# Nanobody substitutions against a bacterial RidA family protein

The target is a bacterial RidA family protein: MRVQFGDTVLLLISGTASVGPNGESLHPGDLRRQARRTFDNIKALLHSEAADWHDVVRTTVYLADMRDYDAFNEVRNAFYREETLIPFPASTCVEARLCRPDLLVEIEAMAVIPANRRA

The starting nanobody, numbered sequentially along its chain: QVQLVESGGALVQPGGSLRLSCAASGFIYLIRLMRWYRQAPGKEREWVAGMRTDNGNTSYEDSVKGRFTISRDDARNTVYLQMNSLKPEDTAVYYCNVVAFREYWGQGTQVTVSS

All structures and binding outcomes here are computed predictions, not laboratory measurements.

1. Is binding to the target worse or better with N57→D in the binder's CDR2? Worse, by prediction. N57 rests against target I86, whereas the variant cannot be placed reliably on the target. Aspartate keeps the shape and adds a negative charge, but the contacts do not explain the loss.

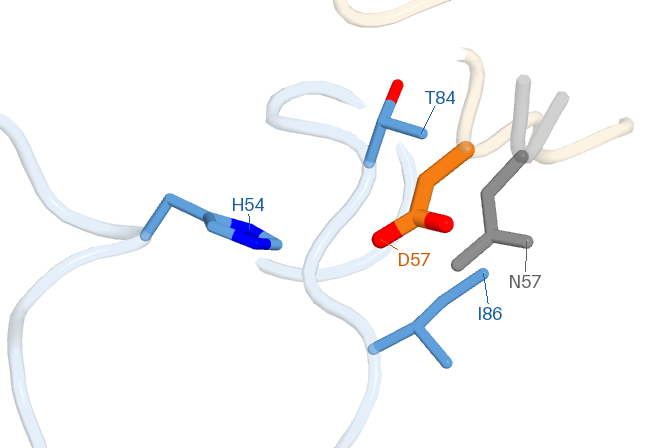
N57→D near target H54, T84 and I86, with the old side chain gray, the new one orange and target residues blue. Throughout, dashed lines are the polar contacts of just the one model drawn; a bond that most other predictions lack is treated as absent in the text.

2. After L33→P and G50→Y, does the binder bind more or less avidly? Less avidly, the prediction suggests. Binder L33 in CDR1 lies against target E83, and G50 in CDR2 grazes target T84. The variant's placement is uncertain. Proline may distort the backbone, or tyrosine may crowd the interface.

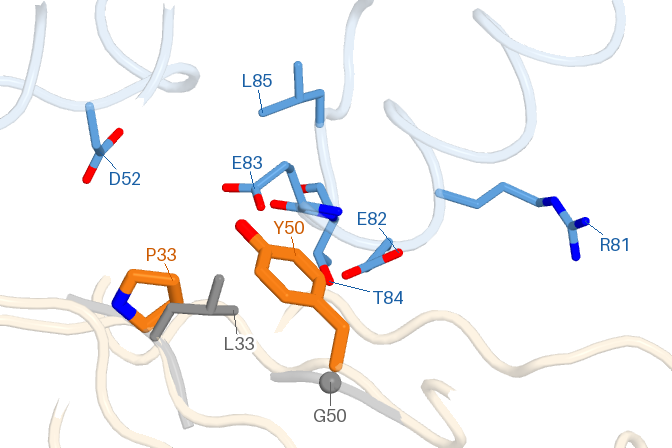
L33→P and G50→Y, overlaid on the earlier pose, near target E83 and T84.

3. What does G50→R alone do to binding? It is predicted to impair it, leaving no dependable bound arrangement. Glycine skims target T84 despite having no side chain, so there may be little room for anything as large as arginine or tyrosine.

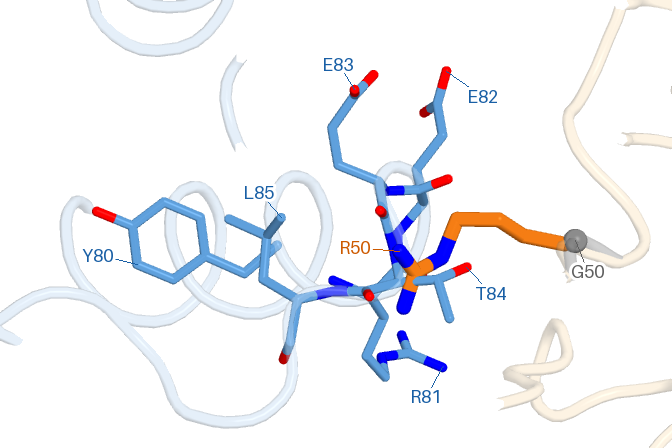
G50→R, overlaid on the earlier pose, near target E82, E83 and T84.

4. Is binding worse or better with D54→R and S59→I in CDR2? It is predicted to be worse, with no clear binding mode. Binder D54 only brushes target H54, but S59 sits against target T84 and hydrogen-bonds to it and to the R81 backbone. Isoleucine lacks the hydroxyl for such bonds, though the charge reversal at 54 could also matter.

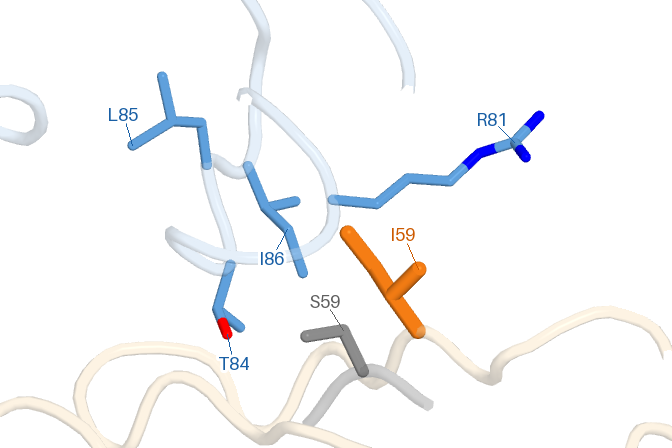
S59→I near target R81, T84 and I86.

5. After R32→P and F101→I, does the binder bind more or less avidly? Less avidly, as modelled. Binder R32 in CDR1 forms salt bridges with target D52 and D55, while F101 in CDR3 leans on target A119. The variant has no reliable placement. Proline cannot pair with those acids, a plausible cost, but neither substitution is tested alone.

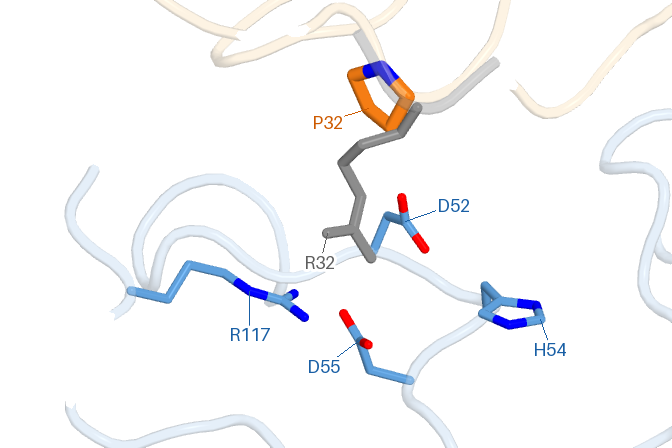
R32→P near target D52, D55 and R117.

6. What do R52→Y and A100→S do to binding? They are predicted to impair it and leave the pose uncertain. Binder R52 in CDR2 pairs with target D52, lies against H54 and T84, and hydrogen-bonds to the E83 backbone. Binder A100 in CDR3 makes no lasting contact. Losing arginine's charge and reach may matter, though the two effects cannot be separated.

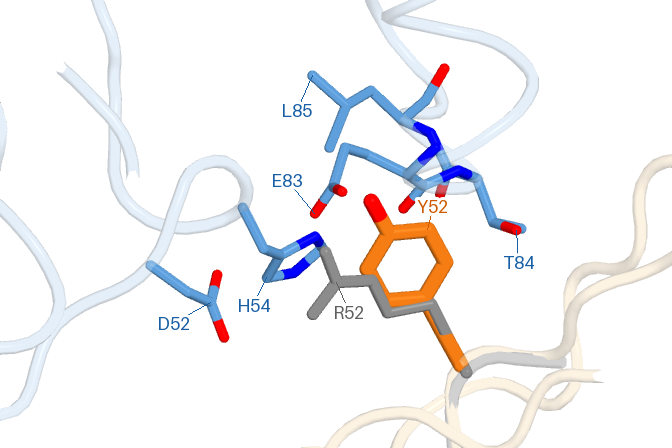
R52→Y, overlaid on the earlier pose, near target D52, H54, E83 and T84.

7. Is binding worse or better with I28→T and Y29→F in CDR1? Better, by prediction, and this variant replaces the starting nanobody as the best design so far. Neither residue at 28 holds a target contact. Binder Y29 rests on target A119, while F29, lacking the hydroxyl, has no steady partner. The contacts leave the gain unexplained.

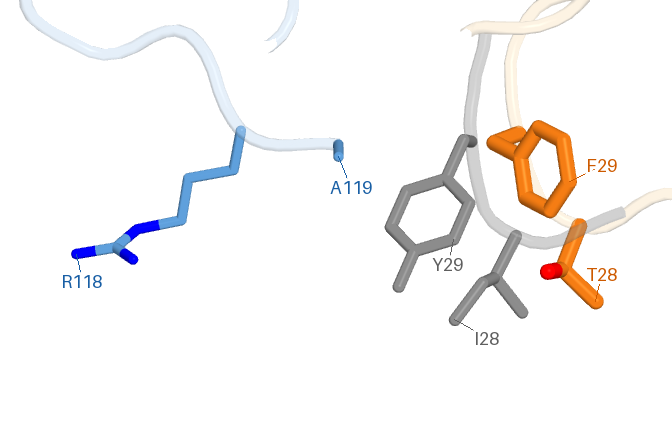
Y29→F and I28→T with target R118 and A119.

8. After L33→F, does the binder bind more or less avidly? Much less avidly, the prediction suggests. Leucine fits against target E83, but with phenylalanine no convincing complex emerges. The larger, rigid ring may not fit the space that leucine fills.

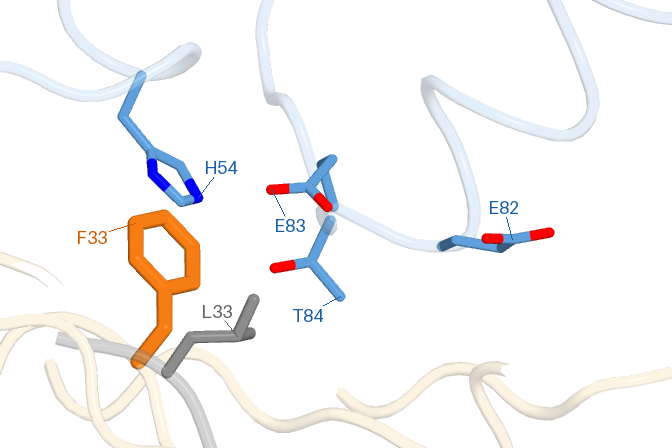
L33→F near target H54, E83 and T84.

9. What does R35→Y in CDR1 do to binding? It greatly impairs predicted binding, and the placement becomes unreliable. Although close to the like charge of target K43, binder R35 forms a salt bridge with target E83 and hydrogen-bonds to the E82 backbone. Neutral tyrosine probably serves this acidic patch poorly.

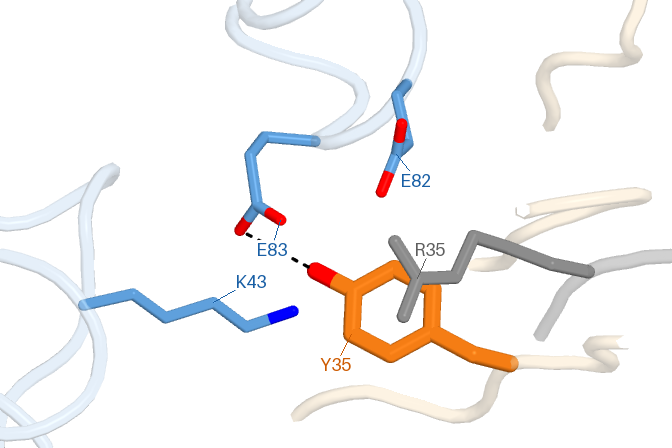
R35→Y near target K43, E82 and E83.

10. Is binding worse or better with N57→D, now in a binder carrying T28 and F29? Far better, by prediction, and the substitution is kept. D57 lies against target I86 just as asparagine does. Elsewhere, binder L33 gains contact with target H54 and binder F101 with target A51, while binder R52 loses a hydrogen bond to H54. The interface may be settling differently. Set beside trial 1, this shows how a substitution's effect can depend on the rest of the sequence.

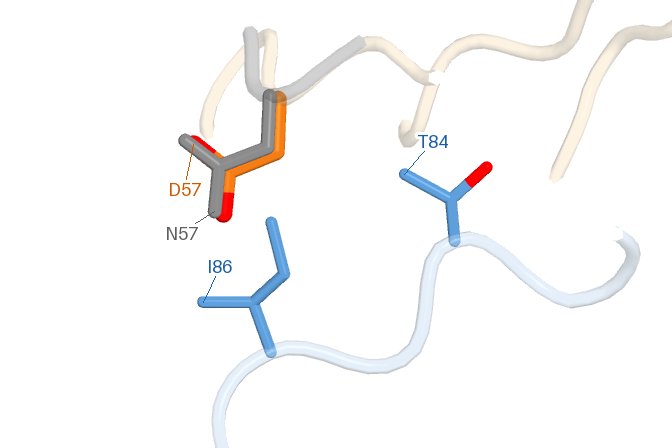
N57→D near target T84 and I86.

11. After F29→G and F101→Y, does the binder bind more or less avidly? Much less avidly, as modelled, with no trustworthy pose. In the best design so far, binder F29 now touches target R118 and A119, and binder F101 covers target A50, A51 and R117. Glycine removes one ring and tyrosine makes the other more polar; either could contribute.

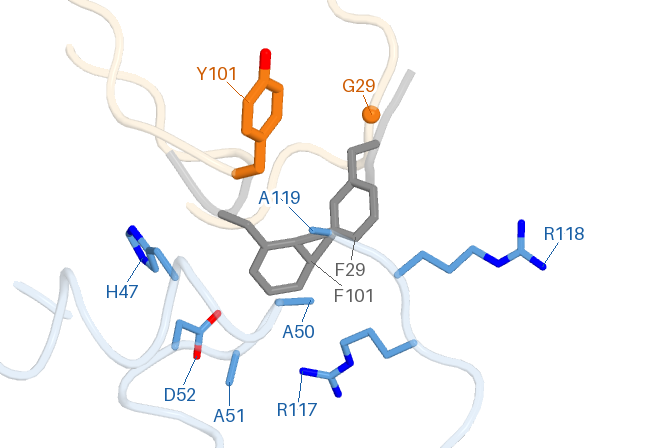
F101→Y and F29→G with target A50, A51, R117, R118 and A119.

12. What does R102→H in CDR3 do to binding? It is predicted to impair it severely. Arginine only grazes target H47, and histidine has no steady partner. However, binder L33 loses contact with target H54, and binder F101 with target A51 and R117. This suggests that R102 matters indirectly, perhaps by supporting the loop's shape.

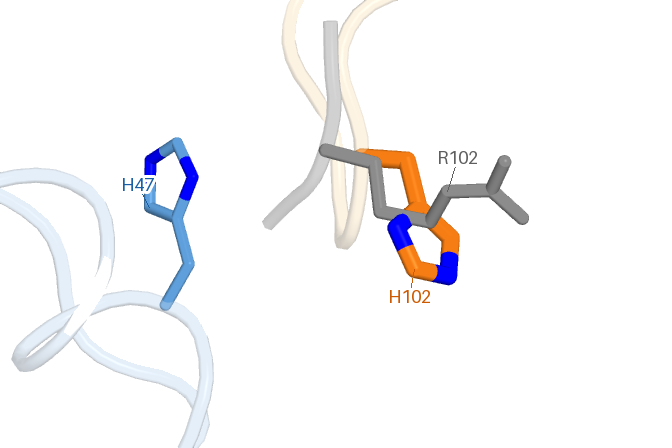
R102→H with target H47.

13. Is binding worse or better with F101→Q? Far worse, by prediction. Phenylalanine spreads across target A50, A51 and R117, whereas glutamine merely brushes H47. A flexible polar side chain seems a poor replacement for a flat hydrophobic ring on these alanines.

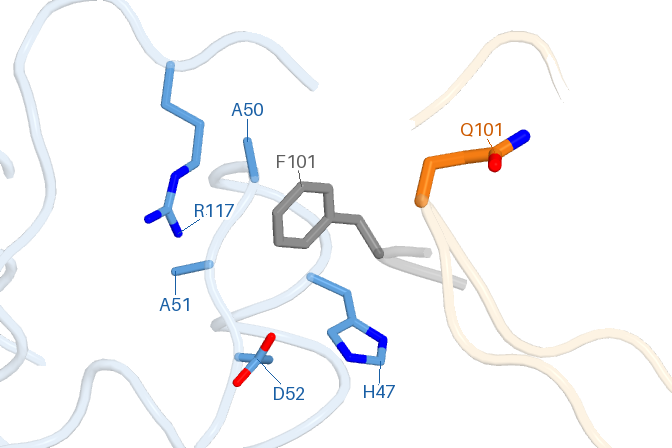
F101→Q near target H47, A50, A51 and R117.

14. After T28→I and V99→D, does the binder bind more or less avidly? More avidly, the prediction suggests, and both are carried forward. Position 28 regains its original residue, still without steady contact. In CDR3, V99 hardly reaches target H47, but D99 hydrogen-bonds to it and forms a salt bridge with target K43, despite the nearby negative charge of E83. Binder F101 also gains target D52, binder F29 loses target A119, and binder E103 is no longer close to E83. Aspartate appears well matched to its neighbours, although this trial does not isolate it.

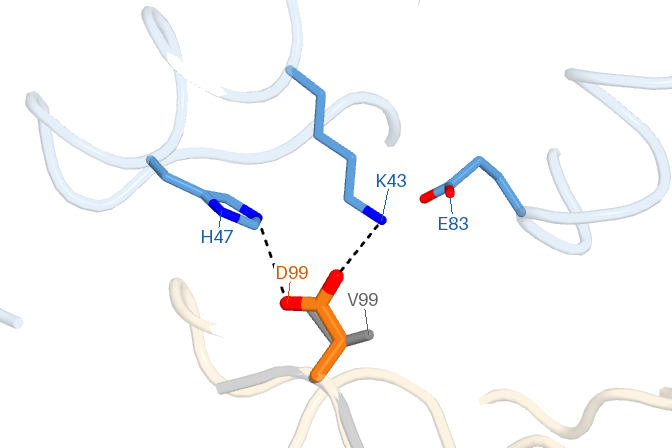
V99→D near target K43, H47 and E83.

15. What do R35→E and D57→S do to binding? They greatly impair predicted binding, and no clear bound arrangement remains. Glutamate would turn the salt bridge with target E83 into a repulsion, while serine offers target I86 less surface than aspartate. The charge argument agrees with trial 9, but both substitutions may contribute.

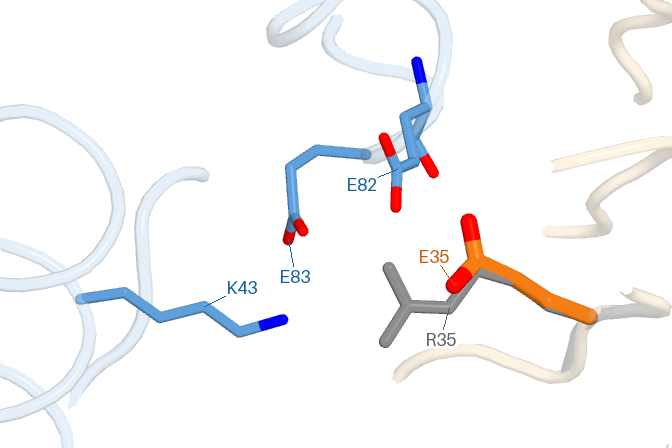
R35→E, overlaid on the earlier pose, near target K43, E82 and E83.

16. Is binding worse or better with R35→Y and R52→H? It is predicted to be far worse, with an uncertain placement. Binder R35 pairs with target E83, and binder R52 now lies along target H54 and T84 and hydrogen-bonds to the I86 backbone. Histidine may be too short for this, but R35→Y is damaging alone in trial 9, so histidine's share is unknown.

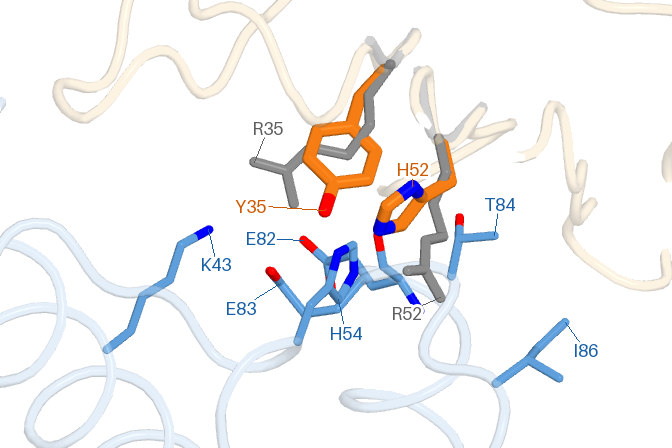
R52→H and R35→Y, overlaid on the earlier pose, near target H54, E83, T84 and I86.

17. After F101→Y alone, does the binder bind more or less avidly? Less avidly, as modelled. Y101 stays on target A50 and A51 and adds a backbone hydrogen bond with H47, but leaves D52 and R117. Binder Y37 also stops packing against target E82, and binder R52 loses its bond to target I86. The added hydroxyl may shift the fit more widely.

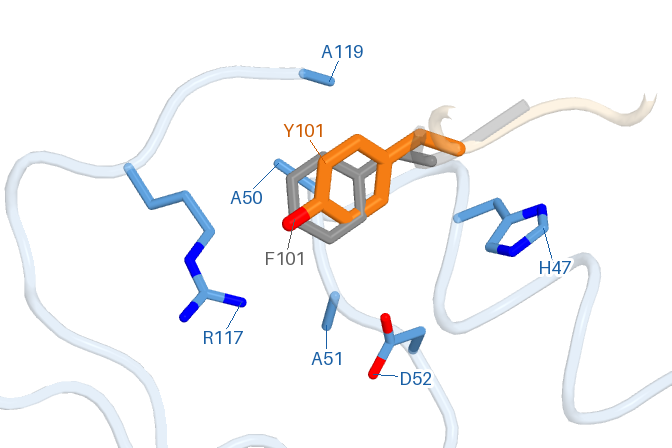
F101→Y near target H47, A50, A51, D52 and R117.

18. What do D57→V and F101→Y do to binding? They are predicted to impair it. Binder position 57 exchanges target I86 for T84. This time Y101 keeps phenylalanine's partners and adds a hydrogen bond to target R117, so lost ring contacts cannot explain every tyrosine result. Either substitution may be responsible, and an extra hydrogen bond does not guarantee a gain.

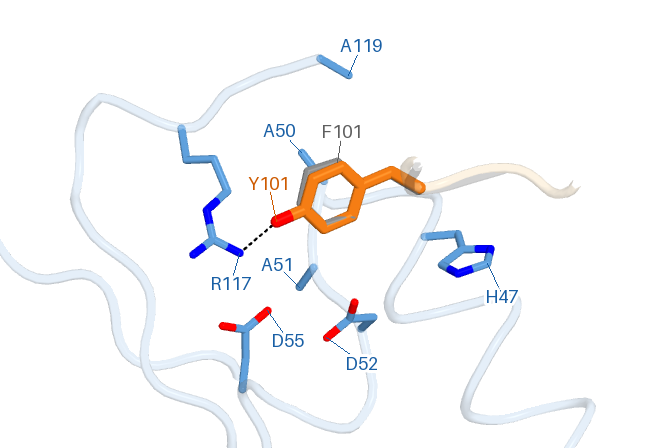
F101→Y near target A50, A51, D52 and R117.

The best design overall comes from trial 14. It differs from the start by Y29→F, N57→D and V99→D, and is predicted to bind far better, with a confidently modelled interface.

Its sequence: QVQLVESGGALVQPGGSLRLSCAASGFIFLIRLMRWYRQAPGKEREWVAGMRTDNGDTSYEDSVKGRFTISRDDARNTVYLQMNSLKPEDTAVYYCNVDAFREYWGQGTQVTVSS

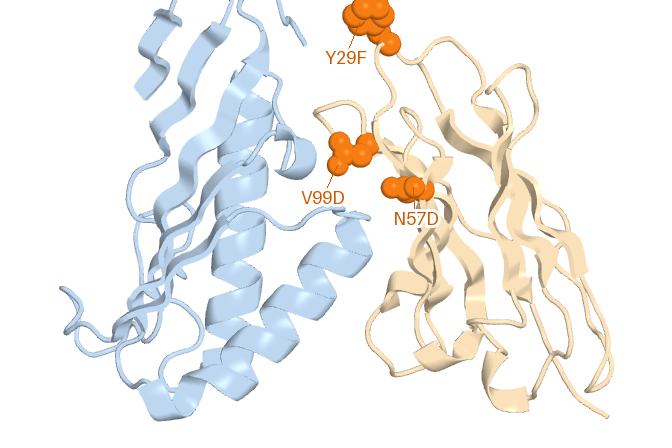
The final complex, with the target pale blue, the binder pale orange and the side chains that differ from the start as orange spheres.

The predictions favor a binder that complements this target's charges patch by patch. Binder arginines meet the target's acids, R32 at D52 and D55 and R35 at E83. Binder acids meet its basic residues, D99 and E103 at K43, D62 at R81 and E44 at R33.

Along the target's R81 to I86 stretch, they favor leucine at binder position 33, glycine at 50, a long arginine at 52, serine's hydroxyl at 59 and, in the improved sequence, aspartate at 57. The framework aromatics Y37 and W47 also rest on target E82, though no trial tests them. Phenylalanine is preferred at 101, over the target's A50 to D52 loop and R117, and binder F29 and R102 are worth keeping despite limited direct contact.

The predictions argue against removing the interface arginines, adding bulk at 33 or 50, and making 101 more polar. Prolines at 32 and 33 also look risky, although each is tried only alongside another substitution.